# Side-chain replacements in a nanobody directed at an enterobacterial chaperone

A surface that mixes hydrophobic side chains with acidic ones poses a chemical problem: a binder must cover the former without leaving the latter deprived of water or polar partners. The site studied here, on a chaperone protein from Enterobacterales, presented this mixture across its β-strands and neighbouring loops. All structures and binding effects described below were predicted by computation, and none was measured in a laboratory.

Target sequence: MISREENINFNSVLCLYEALGLDPLHEPAVLINDDLEIYFDEAFEGLEMSCPLIVLPDNSERLQTILSINYASPVTLAVDAERSVLLALYRLPAQSSEEEMLAGLSLFVESVEQLLQEPALRPA

Starting nanobody sequence: QLQLVESGGGLVQAGGSMRLSCAASGTLRPFLMGWHRQAPGKQRELVAKILNGSTIYDDSVKGRFTISRDNTKNTVYLQMNSLKVEDTAVYYCAAKVPPLSGEPYWGQGTQVTVSS

The predicted pose of the binder on its target:
Amino acid sequence: MISREENINFNSVLCLYEALGLDPLHEPAVLINDDLEIYFDEAFEGLEMSCPLIVLPDNSERLQTILSINYASPVTLAVDAERSVLLALYRLPAQSSEEEMLAGLSLFVESVEQLLQEPALRPA
Amino acid sequence: QLQLVESGGGLVQAGGSMRLSCAASGTLRPFLMGWHRQAPGKQRELVAKILNGSTIYDDSVKGRFTISRDNTKNTVYLQMNSLKVEDTAVYYCAAKVPPLSGEPYWGQGTQVTVSS
């Protein structure tokens, strides 16, 4: 498979899409259960998976609860730069194998599904 | 590329109602859509936004305004009831598409004027 040492234009996102048998021109996001959109980007010289969950709450107690959930979560709960959305993030190193990227995606999807069972992370 | 087209603004009497619409066109589906407003001499401020059924409203409009979205048309609506003179502003549609670090896209704005 493609590695960073062997090619001029390595792209982790394209590698992942190829491994999934998907076309990024027709699938700009991966849909899970027809309602969760997972986006992929090359960030921090690796693969970033992200899933917007809810509009960023403005209730301080709810935000503190979310931070406590984040402490135990295998994926990161974070806020975008404009403080508009709460989202889940997972990042893999640039040297991740195809198998590691697929395993990471599986972990990410499972984690997001479990996180959305938390009342603090559900839409109103 | 994303283009936002607002409609529905105009003049309305205090106590009245008005519905704003904003259609997003482009190759990517916005994950976040919303409305901001800018009154004369003031900074642009959030009115409401919506993502996956999750909503938030500025305190000044809670109970009077309702944001909703039709994902099949990539269109967001703002139903404004019990309008007040203080709601007079230019209303801007805003949307975000991937990547998450990107800046929002903005519409050109639609004037809402509430007369007493």

Residues were numbered sequentially along each chain, without an antibody numbering scheme. Each variant was made from, and compared with, the best design so far, termed the incumbent.

## 1. N to R at position 52

Binder N52, in CDR2, hydrogen-bonded to the backbone of target P52. Its replacement by arginine was evaluated for its effect on binding, and the prediction was strongly favorable. R52 formed a salt bridge with target D35, lay against L36 and hydrogen-bonded to the L53 backbone. The long, cationic side chain probably helped by reaching both a carboxylate and the main chain. This variant became the incumbent.

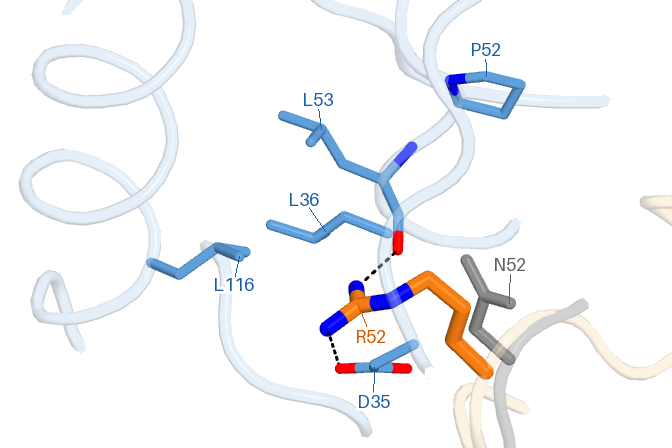
N to R at position 52, with the old side chain gray, the new one orange, and target residues including D35, L36 and L53 blue. Only one of the repeated predictions is pictured each time, with dashes for its possible hydrogen bonds; only those that persist from model to model count as bonds in the text.

## 2. P to N at position 98 and L to Y at position 100

In CDR3, binder P98 rested on target Y39, and binder L100 on target L87. With both replaced, the complex was predicted to be much tighter. N98 only grazed target Y39, whereas Y100 lay against target Y39, F40, D41, E48 and S50, hydrogen-bonding to the last two. Binder P99 also gained contact with target Y39, binder F31 met target V85, and binder K62 paired with target D58. The ring's broad coverage plausibly contributed, although the replacements were not tested separately. Both were carried forward.

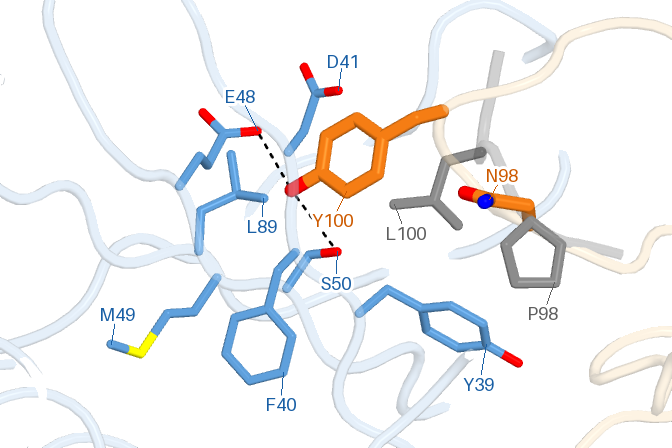
P to N at position 98 and L to Y at position 100, with target Y39, F40, D41, E48 and S50.

## 3. P to W at position 99

Binder P99 sat against target Y39. For the tryptophan variant, predicted affinity declined sharply, and the incumbent stood. W99 reached target S50, P52, D80, L87 and L89, but binder F31, L32 and Y100 lost their contacts with target Y39, V85 and F40, respectively. The bulky indole may have displaced its neighbours, and proline may have been holding the loop in shape.

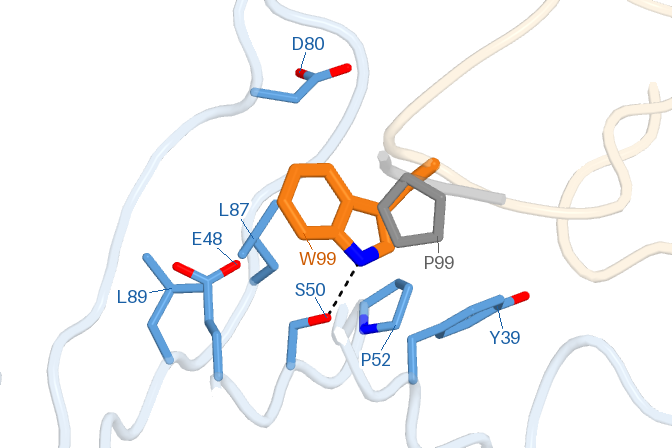
P to W at position 99, with target S50, P52, D80, L87 and L89.

## 4. Y to F at position 100

Binder Y100 hydrogen-bonded to target E48 and S50. With phenylalanine there, the nanobody was expected to bind about as before, so tyrosine stayed. F100 lost the hydrogen bonds but covered the same residues, suggesting that the ring mattered more than its hydroxyl.

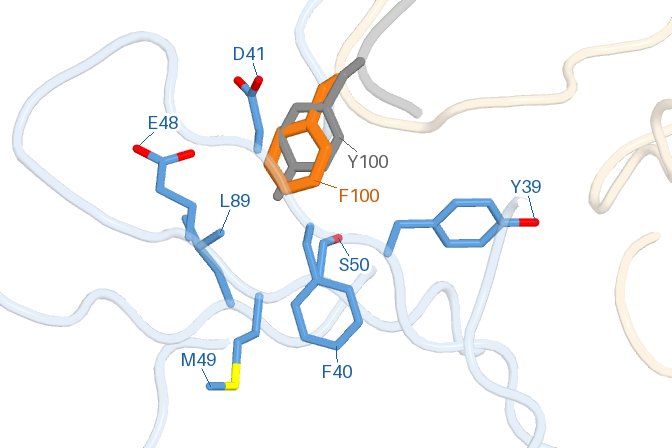
Y to F at position 100, with target Y39, F40, D41, E48 and S50.

## 5. T to F at position 55 and P to F at position 99

Binder T55 scarcely reached target V55, while binder P99 leaned on target Y39. The paired replacements were assessed, and the computed effect on binding was strongly unfavorable. Neither was kept. F55 remained peripheral, while F99 spread over target Y39, S50, P52, D80 and L87. New backbone hydrogen bonds appeared, but binder K49 lost its bond to target S84, and binder Y100 left target Y39. Loop rearrangement may have outweighed the added contacts, though a cost at position 55 could not be excluded.

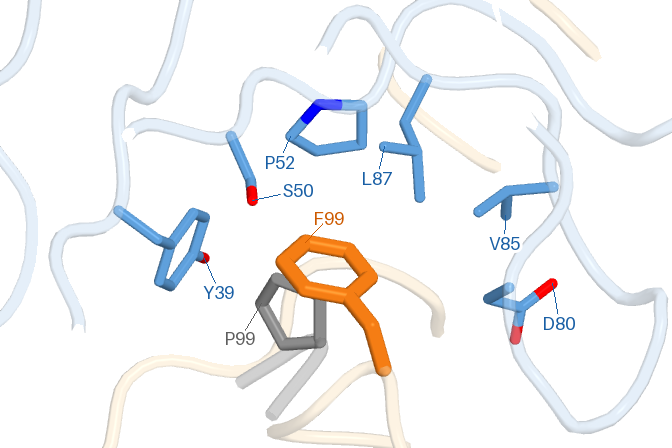
P to F at position 99, with target Y39, S50, P52, D80 and L87.

## 6. Y to H at position 100

Binder Y100 spanned target Y39, F40, D41, E48 and S50. The modelled complex bearing histidine was about as tight as that of the incumbent, which was retained. H100 contacted target D41 and E48 and still hydrogen-bonded to E48 and S50. A smaller, polar ring apparently sufficed.

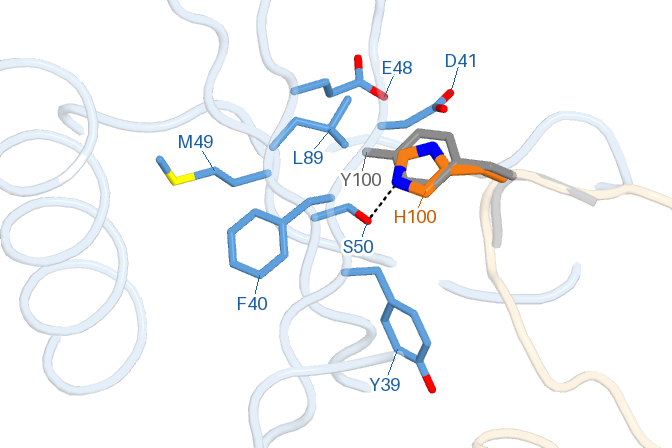
Y to H at position 100, with target D41, E48 and S50.

## 7. L to Y at position 51 and P to A at position 99

Binder L51 nestled among target P52, L53, I54 and V85, and binder P99 touched target Y39. For this variant, predicted affinity fell steeply, and both replacements were discarded. Y51 gained a hydrogen bond to the target P52 backbone but lost V85, while A99 touched target Y39 and P52. Either a poorer hydrophobic fit or a more flexible CDR3 could have been responsible.

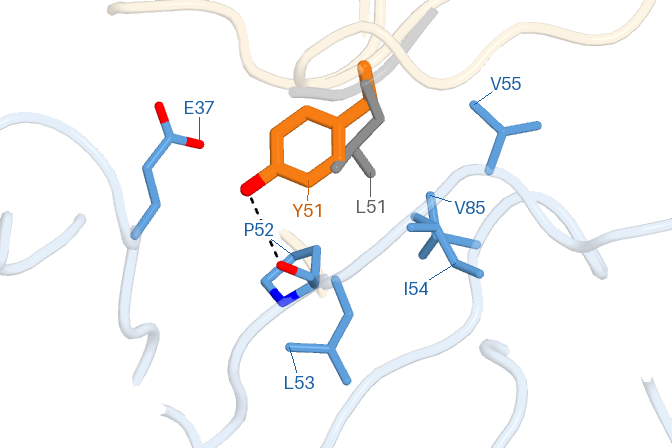
L to Y at position 51, with target P52, L53, I54 and V85.

## 8. I to D at position 56 and Y to L at position 100

Binder I56 lay against target V55 and D58, while binder Y100 covered the patch around target Y39 and E48. After both replacements, the nanobody was expected to bind less readily, and the incumbent remained. D56 hardly met target V55, and binder K62 lost its salt bridge to target D58. L100 touched only target E48 and S50, without hydrogen bonds. Repulsion between the aspartates and loss of the ring were both plausible causes.

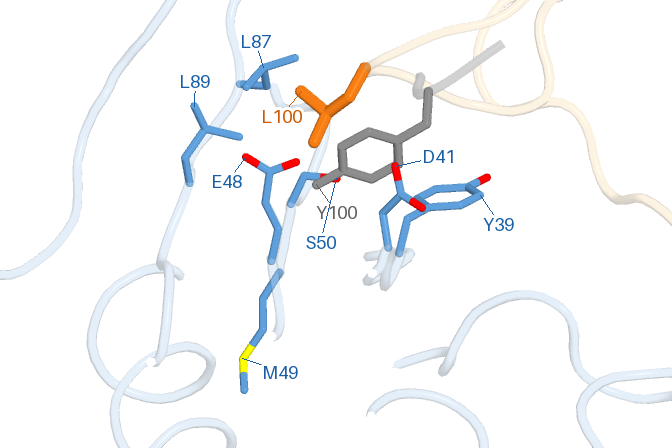
Y to L at position 100, with target Y39, D41, E48 and S50.

## 9. I to P at position 50

Binder I50 made only marginal contact with target V55. Proline was evaluated in its place, and the prediction was strongly unfavorable, so isoleucine stayed. The variant could not be placed reliably on the target, leaving no contacts to interpret. Proline, which lacks a backbone NH, may have distorted the strand leading into the CDR2 loop.

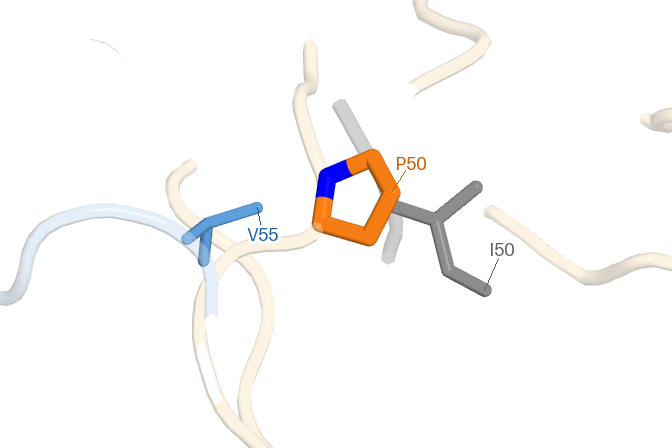
I to P at position 50, laid onto the incumbent's pose beside target V55.

## 10. F to V at position 31 and I to V at position 50

Binder F31, in CDR1, contacted target Y39, P52 and V85, while binder I50 brushed target V55. With valine at both positions, the complex was predicted to be much looser, and the variant was dropped. V31 no longer reached target V85, and V50 remained marginal. Binder K49 also lost its hydrogen bond to target S84. The smaller side chains may have left gaps at the interface or within the nanobody.

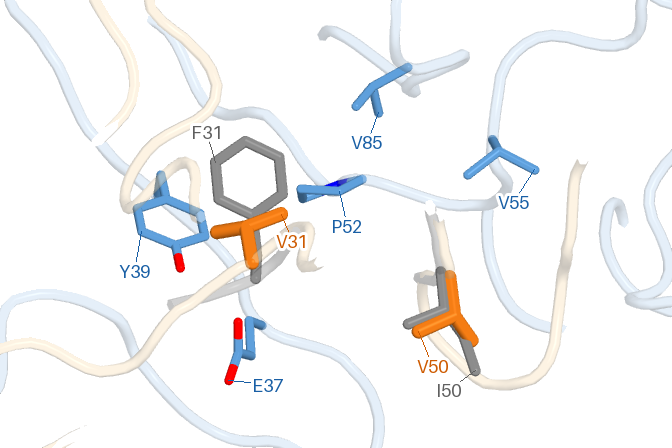
F to V at position 31 and I to V at position 50, with target Y39, P52, V55 and V85.

## 11. I to L at position 56 and Y to F at position 100

Binder I56 touched target V55 and D58, and binder Y100 hydrogen-bonded to target E48 and S50. For this variant, computed affinity held roughly steady, leaving the incumbent in place. L56 kept only target D58, while F100 preserved the ring contacts. The salt bridge from binder K62 to target D58 disappeared, suggesting that it contributed little.

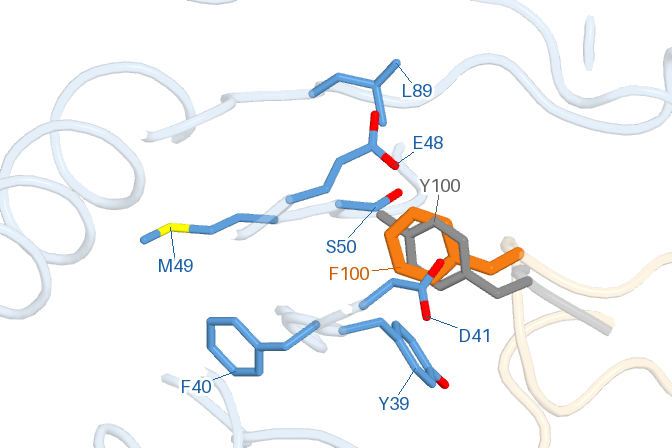
Y to F at position 100, with target Y39, F40, D41, E48 and S50.

## 12. R to S at position 52

Binder R52 engaged target D35 and the L53 backbone. With serine there, the nanobody was predicted to bind less readily, so arginine was retained. S52 made neither interaction and merely skimmed target P123, supporting the inference that arginine's reach and charge were useful.

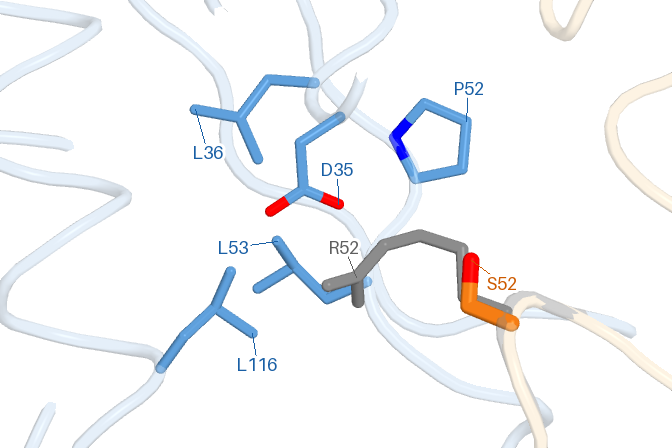
R to S at position 52, with target D35, L36 and L53.

## 13. I to L at position 56

Binder I56 rested on target V55 and D58. Leucine was evaluated alone, and the predicted effect was essentially neutral. L56 kept both contacts, so the position seemed indifferent to side-chain branching. The replacement was not adopted.

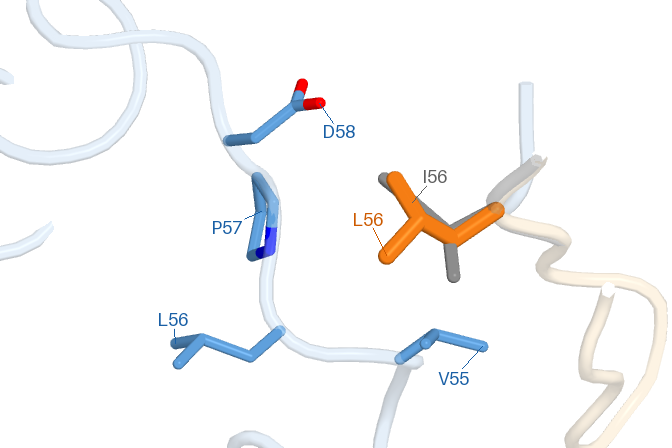
I to L at position 56, with target V55, P57 and D58.

## 14. G to I at position 102

Binder G102 lay just within reach of target E82. The modelled complex bearing isoleucine was likely no tighter or looser, and glycine stayed. I102 settled against target E82, but a hydrocarbon beside a charged loop residue probably offered little benefit.

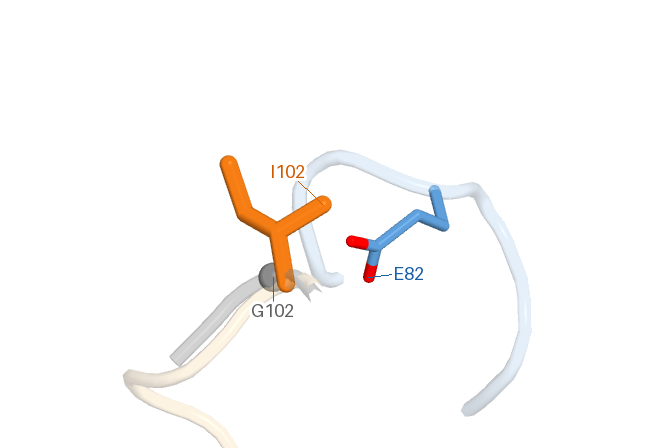
G to I at position 102, with target E82.

## 15. F to W at position 31

Binder F31 sat among target Y39, P52 and V85. For the tryptophan variant, predicted affinity dropped sharply, and phenylalanine was kept. W31 touched the same residues, so the contacts did not explain the loss. The larger ring may have fitted only with strain.

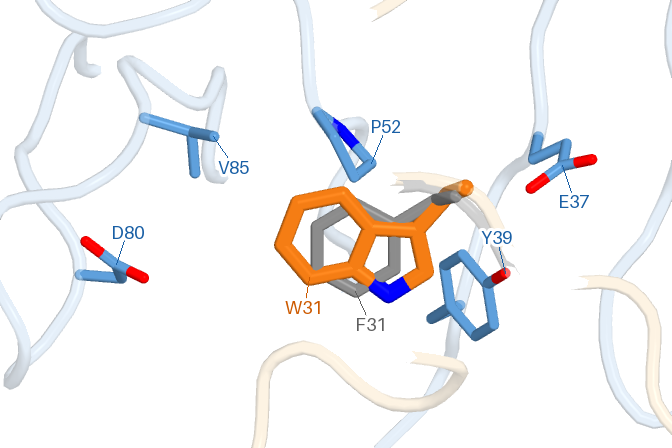
F to W at position 31, with target Y39, P52 and V85.

## 16. L to F at position 51 and R to K at position 52

Binder L51 contacted target P52, L53, I54 and V85, while binder R52 linked target D35 and L53. After both replacements, the nanobody was expected to bind far less readily, and neither was kept. F51 lost target V85, as tyrosine had. K52 retained the salt bridge but hydrogen-bonded to the backbone of target D35 instead of L53. Binder K49 and K62 also lost their polar links to target S84 and D58. Either replacement could have shifted CDR2.

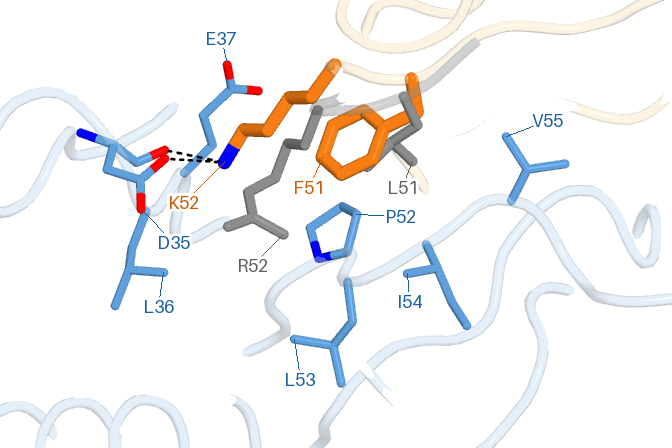
L to F at position 51 and R to K at position 52, with target D35, P52, L53 and I54.

## What the predictions favored

The best design combined N to R at position 52, P to N at position 98 and L to Y at position 100. It was predicted to bind far better than the starting nanobody, and its interface was modelled with confidence.

Final sequence: QLQLVESGGGLVQAGGSMRLSCAASGTLRPFLMGWHRQAPGKQRELVAKILRGSTIYDDSVKGRFTISRDNTKNTVYLQMNSLKVEDTAVYYCAAKVNPYSGEPYWGQGTQVTVSS

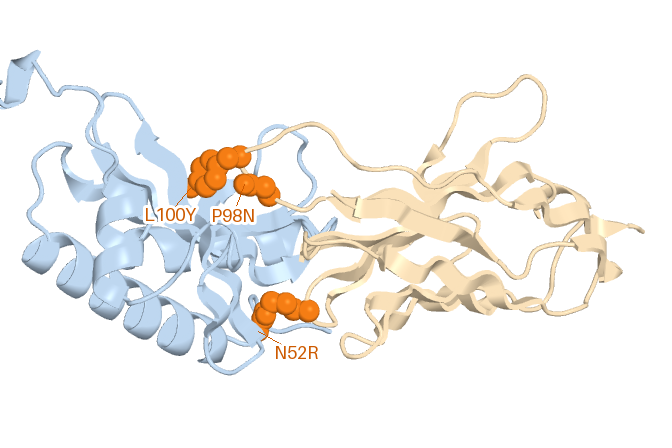
The final complex, with the target pale blue, the binder pale orange and side chains differing from the start shown as orange spheres.

The predictions favored a hydrophobic centre bordered by positive charges. Binder F31 and L51 covered the region around target P52 and V85, while binder R52 paired with target D35, the clearest individual gain. Binder R29 and K96, which were never varied, formed salt bridges with target E37 and with D80 and E82, respectively. In CDR3, the favored arrangement was proline at position 99 followed by an aromatic ring, whether tyrosine, phenylalanine or histidine. Position 56 accepted isoleucine or leucine, and position 102 glycine or isoleucine.

The predictions argued against tryptophan at binder position 31 or 99, proline at 50 and serine at 52. Aromatics at 51, valine at 31, aspartate at 56, leucine at 100 and other replacements of P99 were also suspect, though tested only alongside another change. Additional contacts did not by themselves improve predicted binding, particularly where they disturbed the existing fit.